# Changes to a minibinder against a Lentisphaerota low-complexity protein

The target is a low-complexity protein from unclassified Lentisphaerota.

Target sequence, possibly a single domain: MPEMKQSKMFHFLRDGKIEDFNRELQRGTAVDLENADLRGVDLRGCNLKGVSLKGAYMSYTDLRGLDLRFSNLEGASIKSAKISGAYFPENIMPEEILMSVTQGTRMRTVKHHVYEEKGKEQ

Starting binder: MSYLEKWIEDFERDFNESGHVSTHSVALYVQAIPIKQEGNKKAVKLLEELKKEYEELKEEGLMEDKYYEEDMKLINAMIEEAKKEEQ

Here is the predicted structure of the unmutated complex.
């Protein structure tokens, strides 16, 4: 179930106050966006480094240009989100991202230990 | 094979062989798949819309210049080839 969080950090995002969000994050304010209702929100310019978006609802969300490499996206859904220029974490297969954008599936993470076997390089 | 199709195949090959692809190219890959499926005439329109999105992101300082230039080279090549096939 999408959650309408009560925190000021969440409401900064819902109200489009991205600079306020970033400023408070830099001050060390705790952020809880897990399972958050971020549908249709414009997140461009948001600093989400180290912020968990686990289970977040981000259908039709504007994610363009965001650096999500260090965010937890497990269980998040991004159906019809705008993703141009976004950086996705390495622990989510490209196919998981494709399915979530097109079908609204919840993205699954994988163990980050990639078995880099040198014989697979050609 | 079109430039778009070849780029998609190269991306998938690199990922299948190493388990790694550049993190900046994943978003382009995810967007390129449905564009390829629409066919050449619709692909030109969709690629030009994508080009505009990248230009806006650069103007607003939301993309690193290096990655913007890399992705725009690819997008422009895809558009150029798709226009030739339309003609």

All structures and binding effects described here are computed, not measured.

## S22P/Q31M/L62R

S22P/Q31M/L62R is predicted to be harmless but no improvement, so the starting design remains the parent, the best design so far. Binder M31 still rests against target I83 and S84 but cannot make glutamine's hydrogen bond to S84. Binder R62 only grazes target R44, where leucine packed. A new salt bridge from binder E53 to target R64 may compensate.

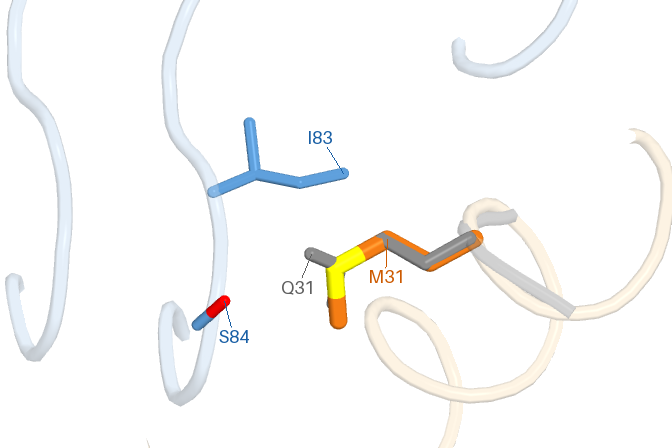
Q31M beside target I83 and S84, with the old side chain gray, the new orange and target residues blue. Only one of the repeated predictions is pictured each time, with dashes for its possible hydrogen bonds; the text counts only contacts that most of the models share.

## V30L/Y67W

V30L/Y67W underperforms in silico. Binder V30 sits among target I83, I97, L98 and V101. Leucine, though larger, loses V101, and nearby binder packing also slips, suggesting a poorer fit. Binder W67 keeps the contact with target Y87.

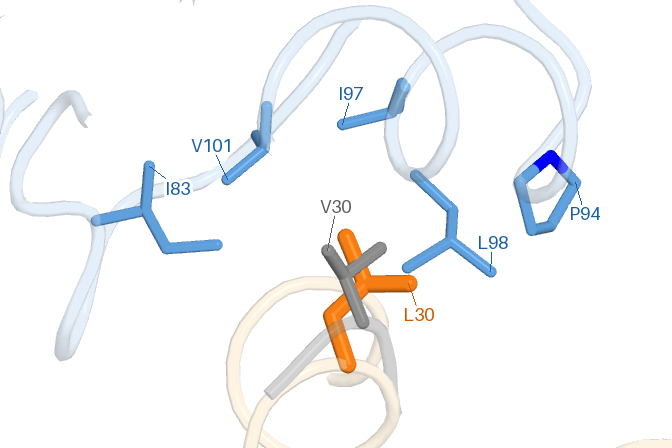
V30L among target I83, I97, L98 and V101.

## V26Y/Y54H/M63Q

Predicted affinity falls with V26Y/Y54H/M63Q. Binder Y26 reaches target I97 as well as P94, but the polar Q63 nearly loses target G85, and binder T23 leaves target R69. These losses may outweigh the added packing.

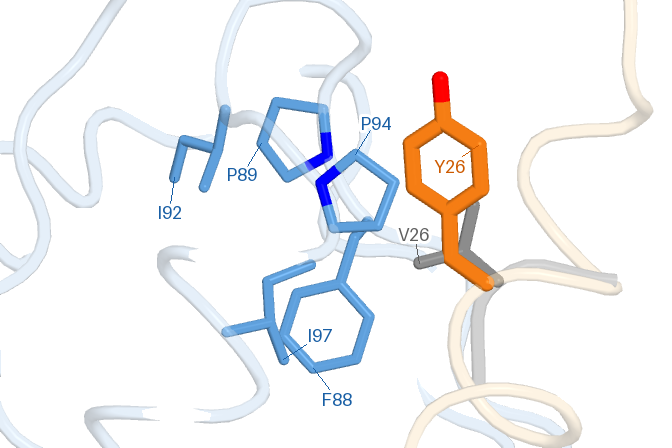
V26Y near target F88, P94 and I97.

## F15L/E53Y

F15L/E53Y ranks far lower, and no reliable complex emerges. In the parent, F15 covers target M93 and P94, and E53 hydrogen-bonds to target S84. Either the smaller hydrophobic group or the bulky ring replacing an acid could be responsible.

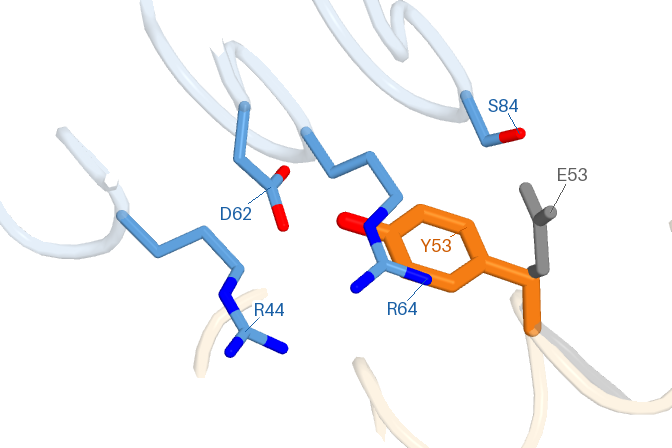
E53Y laid onto the parent's pose, near target R64 and S84.

## F15A/T23S

Predicted affinity holds about level with F15A/T23S, and the parent stays. Binder A15 gives up most packing on target M93 and P94, while S23 keeps target R69 but loses E90. The binder's F15 ring seems dispensable here, although an added salt bridge from its E53 to target R64 may mask a cost.

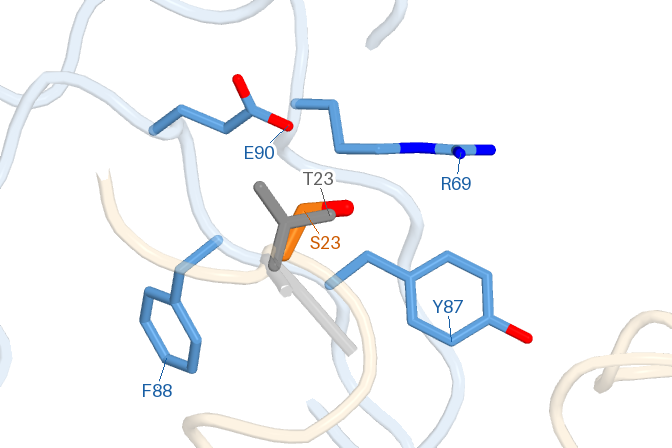
T23S near target R69 and E90.

## F15L/E17K/E53K

F15L/E17K/E53K is computed to be strongly unfavorable and cannot be placed reliably on the target. Binder E17 has no lasting contact to lose, and position 15 has tolerated alanine. Suspicion therefore falls on binder K53, whose positive charge would approach target R64.

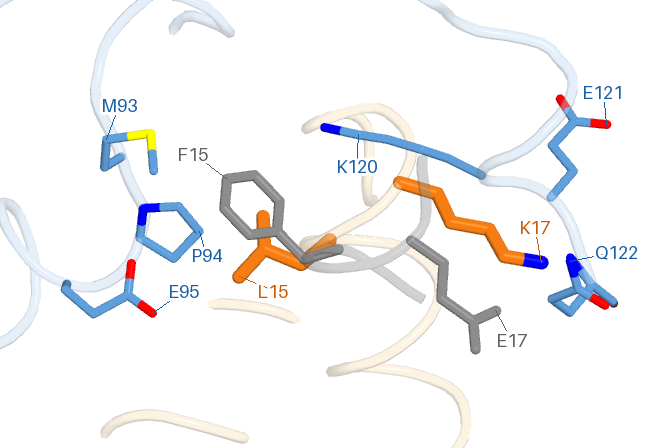
F15L/E17K laid onto the parent's pose, near target M93, P94 and E95.

## T23N/P34I/E53D

T23N/P34I/E53D outperforms in silico and becomes the parent. In the binder's second helix, N23 hydrogen-bonds to the backbone of target F88, and I34 packs against target L98 and T102, where proline only skimmed L98. In the third helix, D53 keeps the bond to target S84 and adds a salt bridge to R64, as does binder E56. Any of the three changes could contribute.

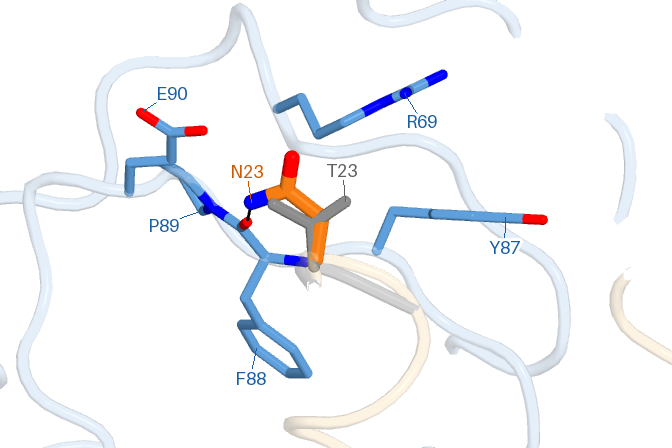
T23N near target R69, F88 and E90.

## V26S/E56A

V26S/E56A is predicted to be harmful. The binder's small, polar S26 largely loses valine's packing on target P94, and A56 cannot form the salt bridge to target R64. Both losses plausibly matter.

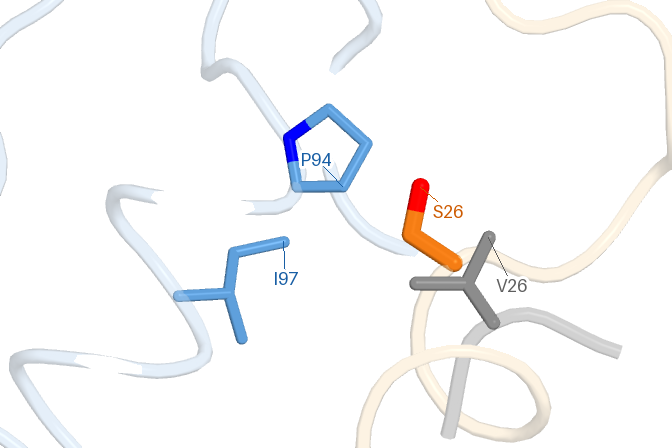
V26S beside target P94 and I97.

## A27N/D53S/L57A

With A27N/D53S/L57A, predicted affinity falls sharply, leaving no dependable model of the complex. The candidate removes the acid facing target R64 and the leucine lying against target R64, G65 and S84. Binder N27 may also crowd target I83.

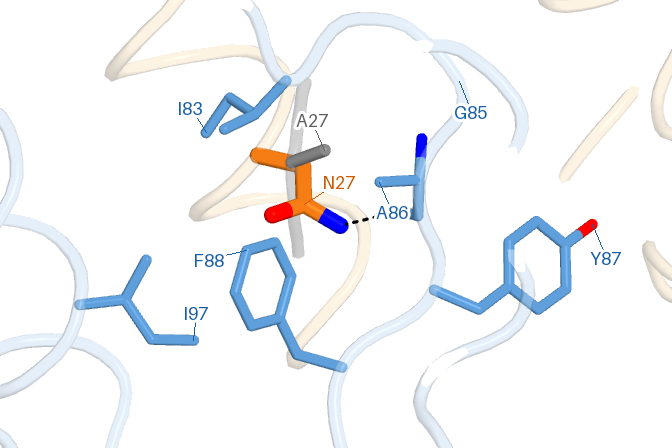
A27N near target I83, A86 and F88.

## N23S/D53K

N23S/D53K ranks far lower, with no trustworthy binding arrangement. The binder loses the amide that bonds to target F88, and its salt bridge to target R64 gives way to likely repulsion, consistent with the earlier K53 candidate.

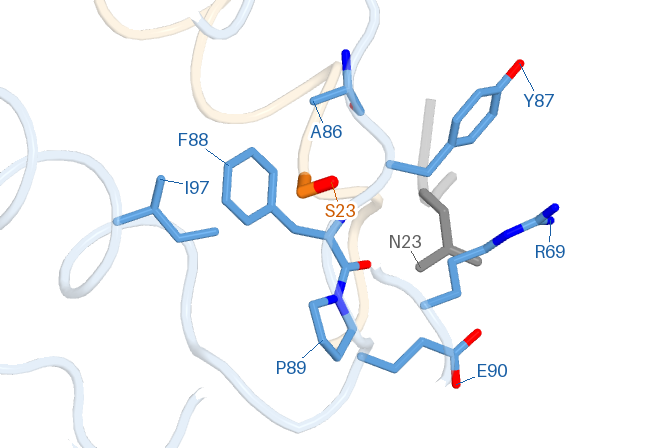
N23S laid onto the parent's pose, near target R69 and F88.

## L50I/L62R

L50I/L62R is computed to be favorable, and both changes carry forward. Before and after, binder position 50 only brushes target S84, and loop position 62 stays marginal near target G45. Some packing elsewhere is lost, so the contacts do not explain the gain.

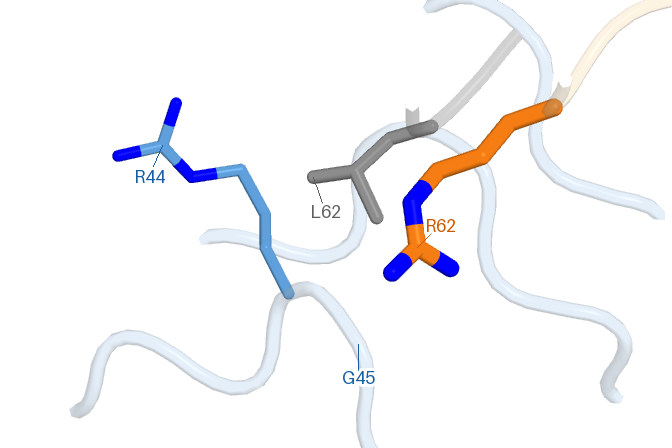
L62R near target R44 and G45.

## N23I/V30A/D53N

N23I/V30A/D53N underperforms heavily in silico. Binder I23 lacks the hydrogen bond to target F88, and A30 retains only L98 of the target's hydrophobic patch. Binder N53 hydrogen-bonds to target R64 and S84 but, being neutral, forms no salt bridge. The three losses cannot be weighed separately.

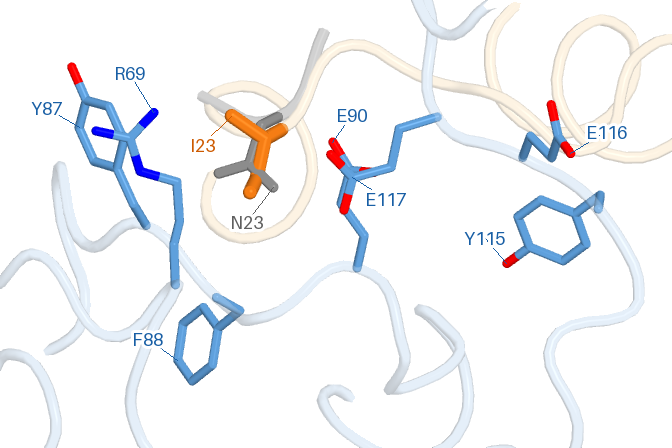
N23I near target R69, F88 and E90.

## Q31M/R62N

Q31M/R62N ranks lower. Binder M31 trades the hydrogen bond to target S84 for packing, and N62 loses a faint contact with target G45. Since Q31M also appears in an earlier harmless candidate, the lost bond may not be the whole explanation.

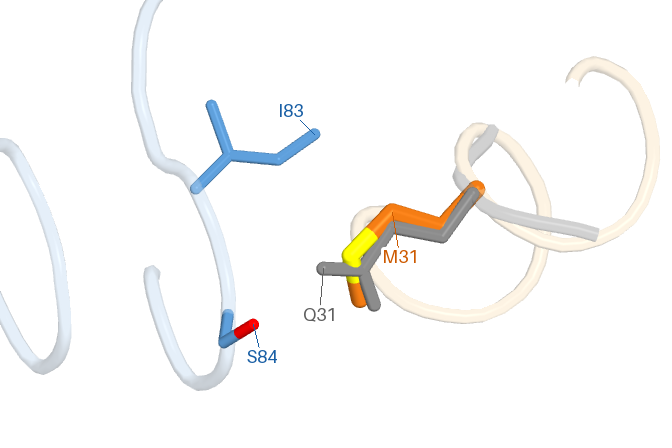
Q31M beside target I83 and S84.

## G19D/Y29I/D53E

G19D/Y29I/D53E is computed to be unfavorable. Binder E53 preserves the salt bridge to target R64 and the bond to S84, but I29 loses tyrosine's packing on target P94. Binder E12 also comes close to target E95, and these like charges may add to the cost.

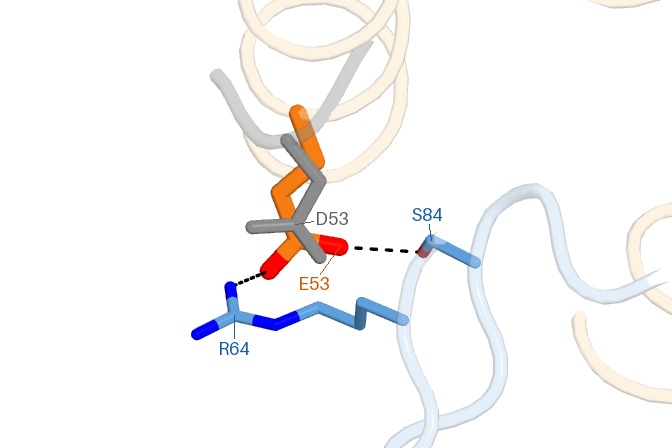
D53E beside target R64 and S84.

## I33V/Y67H

Predicted affinity rises with I33V/Y67H, making this candidate the parent. Binder V33 keeps target L98, while H67, in the fourth helix, packs against and hydrogen-bonds to target Y87, which tyrosine scarcely reached.

Elsewhere, binder D14 forms a salt bridge with target K118, and the backbones of binder G19 and V21 bond to those of target E116 and K118. This pairing with the target's C-terminal loop may contribute, though neither changed residue makes it.

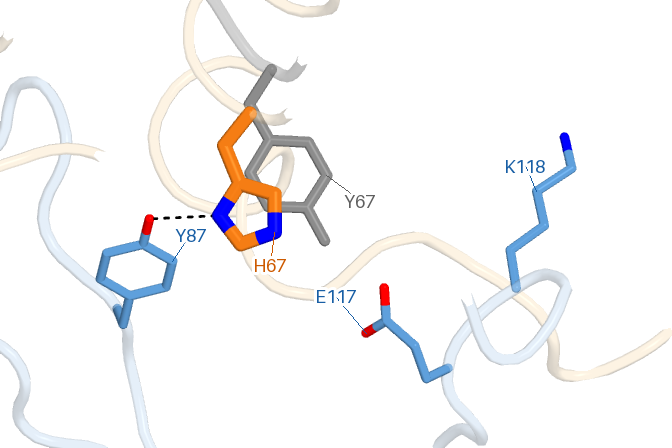
Y67H near target Y87, E117 and K118.

## F15N/N23S/Q31K

F15N/N23S/Q31K is predicted to be harmful. Binder N15 keeps target P94 but loses M93, V114 and Y115. The shorter binder S23 drops hydrogen bonds to target F88, E90, Y115 and E117, and K31 drops the one to target S84. Binder positions 15 and 23 now have more contacts to lose than at the start.

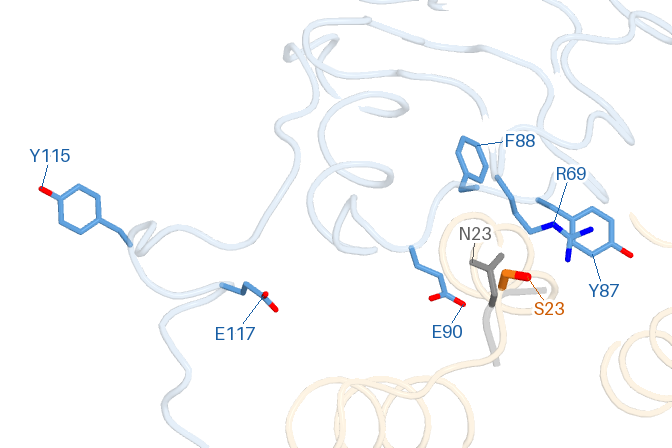
N23S near target F88, E90, Y115 and E117.

## V21T/D53Q

Predicted affinity falls with V21T/D53Q. Binder T21 resembles valine in shape but is more polar, and it loses both the packing on target Y115 and the backbone bonds to E116 and K118. Binder Q53 still bonds to target S84 but lacks the charge to pair with R64. Binder E56 gains that salt bridge, apparently without making up the difference.

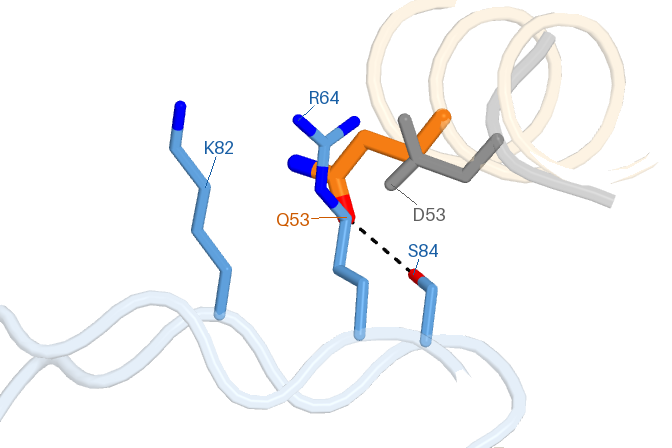
D53Q near target R64, K82 and S84.

## F11Y/I50L/M63Q

F11Y/I50L/M63Q underperforms in silico. All three binder positions make only glancing contacts before and after. The cost may be indirect, since binder D14, F15 and G19 lose their respective links to target K118, Y115 and E116.

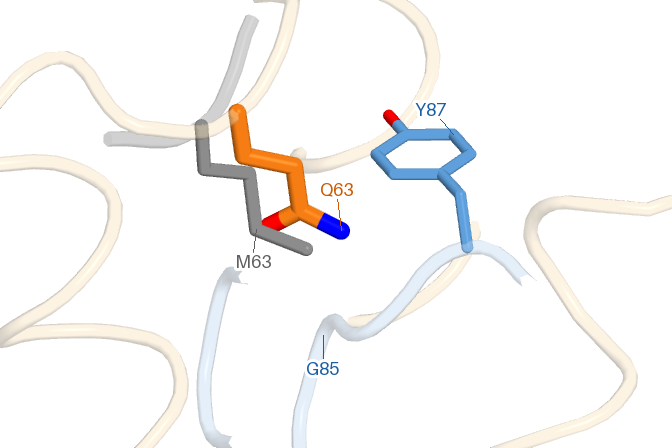
M63Q near target G85 and Y87.

## The final design

The best design carries T23N/I33V/P34I/L50I/E53D/L62R/Y67H. It ranks far higher than the start, and its interface is predicted with confidence.

Final binder: MSYLEKWIEDFERDFNESGHVSNHSVALYVQAVIIKQEGNKKAVKLLEEIKKDYEELKEEGRMEDKHYEEDMKLINAMIEEAKKEEQ

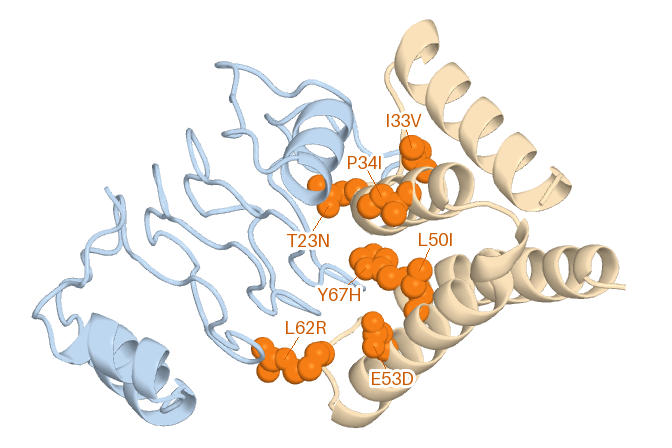
The final complex, with the target pale blue, the binder pale orange and side chains that differ from the start as orange spheres.

## What this target wants

Because every candidate combines changes, preferences at single positions are inferences. The predictions most consistently favor an acid at binder position 53, aspartate in the best design, facing target R64 and S84. Every candidate with a neutral or positive residue there ranks lower.

They also favor hydrophobic cover from the binder's second helix: V26 and Y29 on target P94, V30 among target I83, I97 and L98, and V33 and I34 on target L98. Around this core they favor hydrogen-bonding side chains, with binder N23, Q31 and H67 meeting target F88, S84 and Y87 respectively. The binder's acidic D14, aromatic F15 and G19–V21 loop hold target V114–K118.

The predictions argue against lysine at binder position 53, resizing V30, replacing the N23 amide, and changes that loosen the hold on the target's C-terminal loop.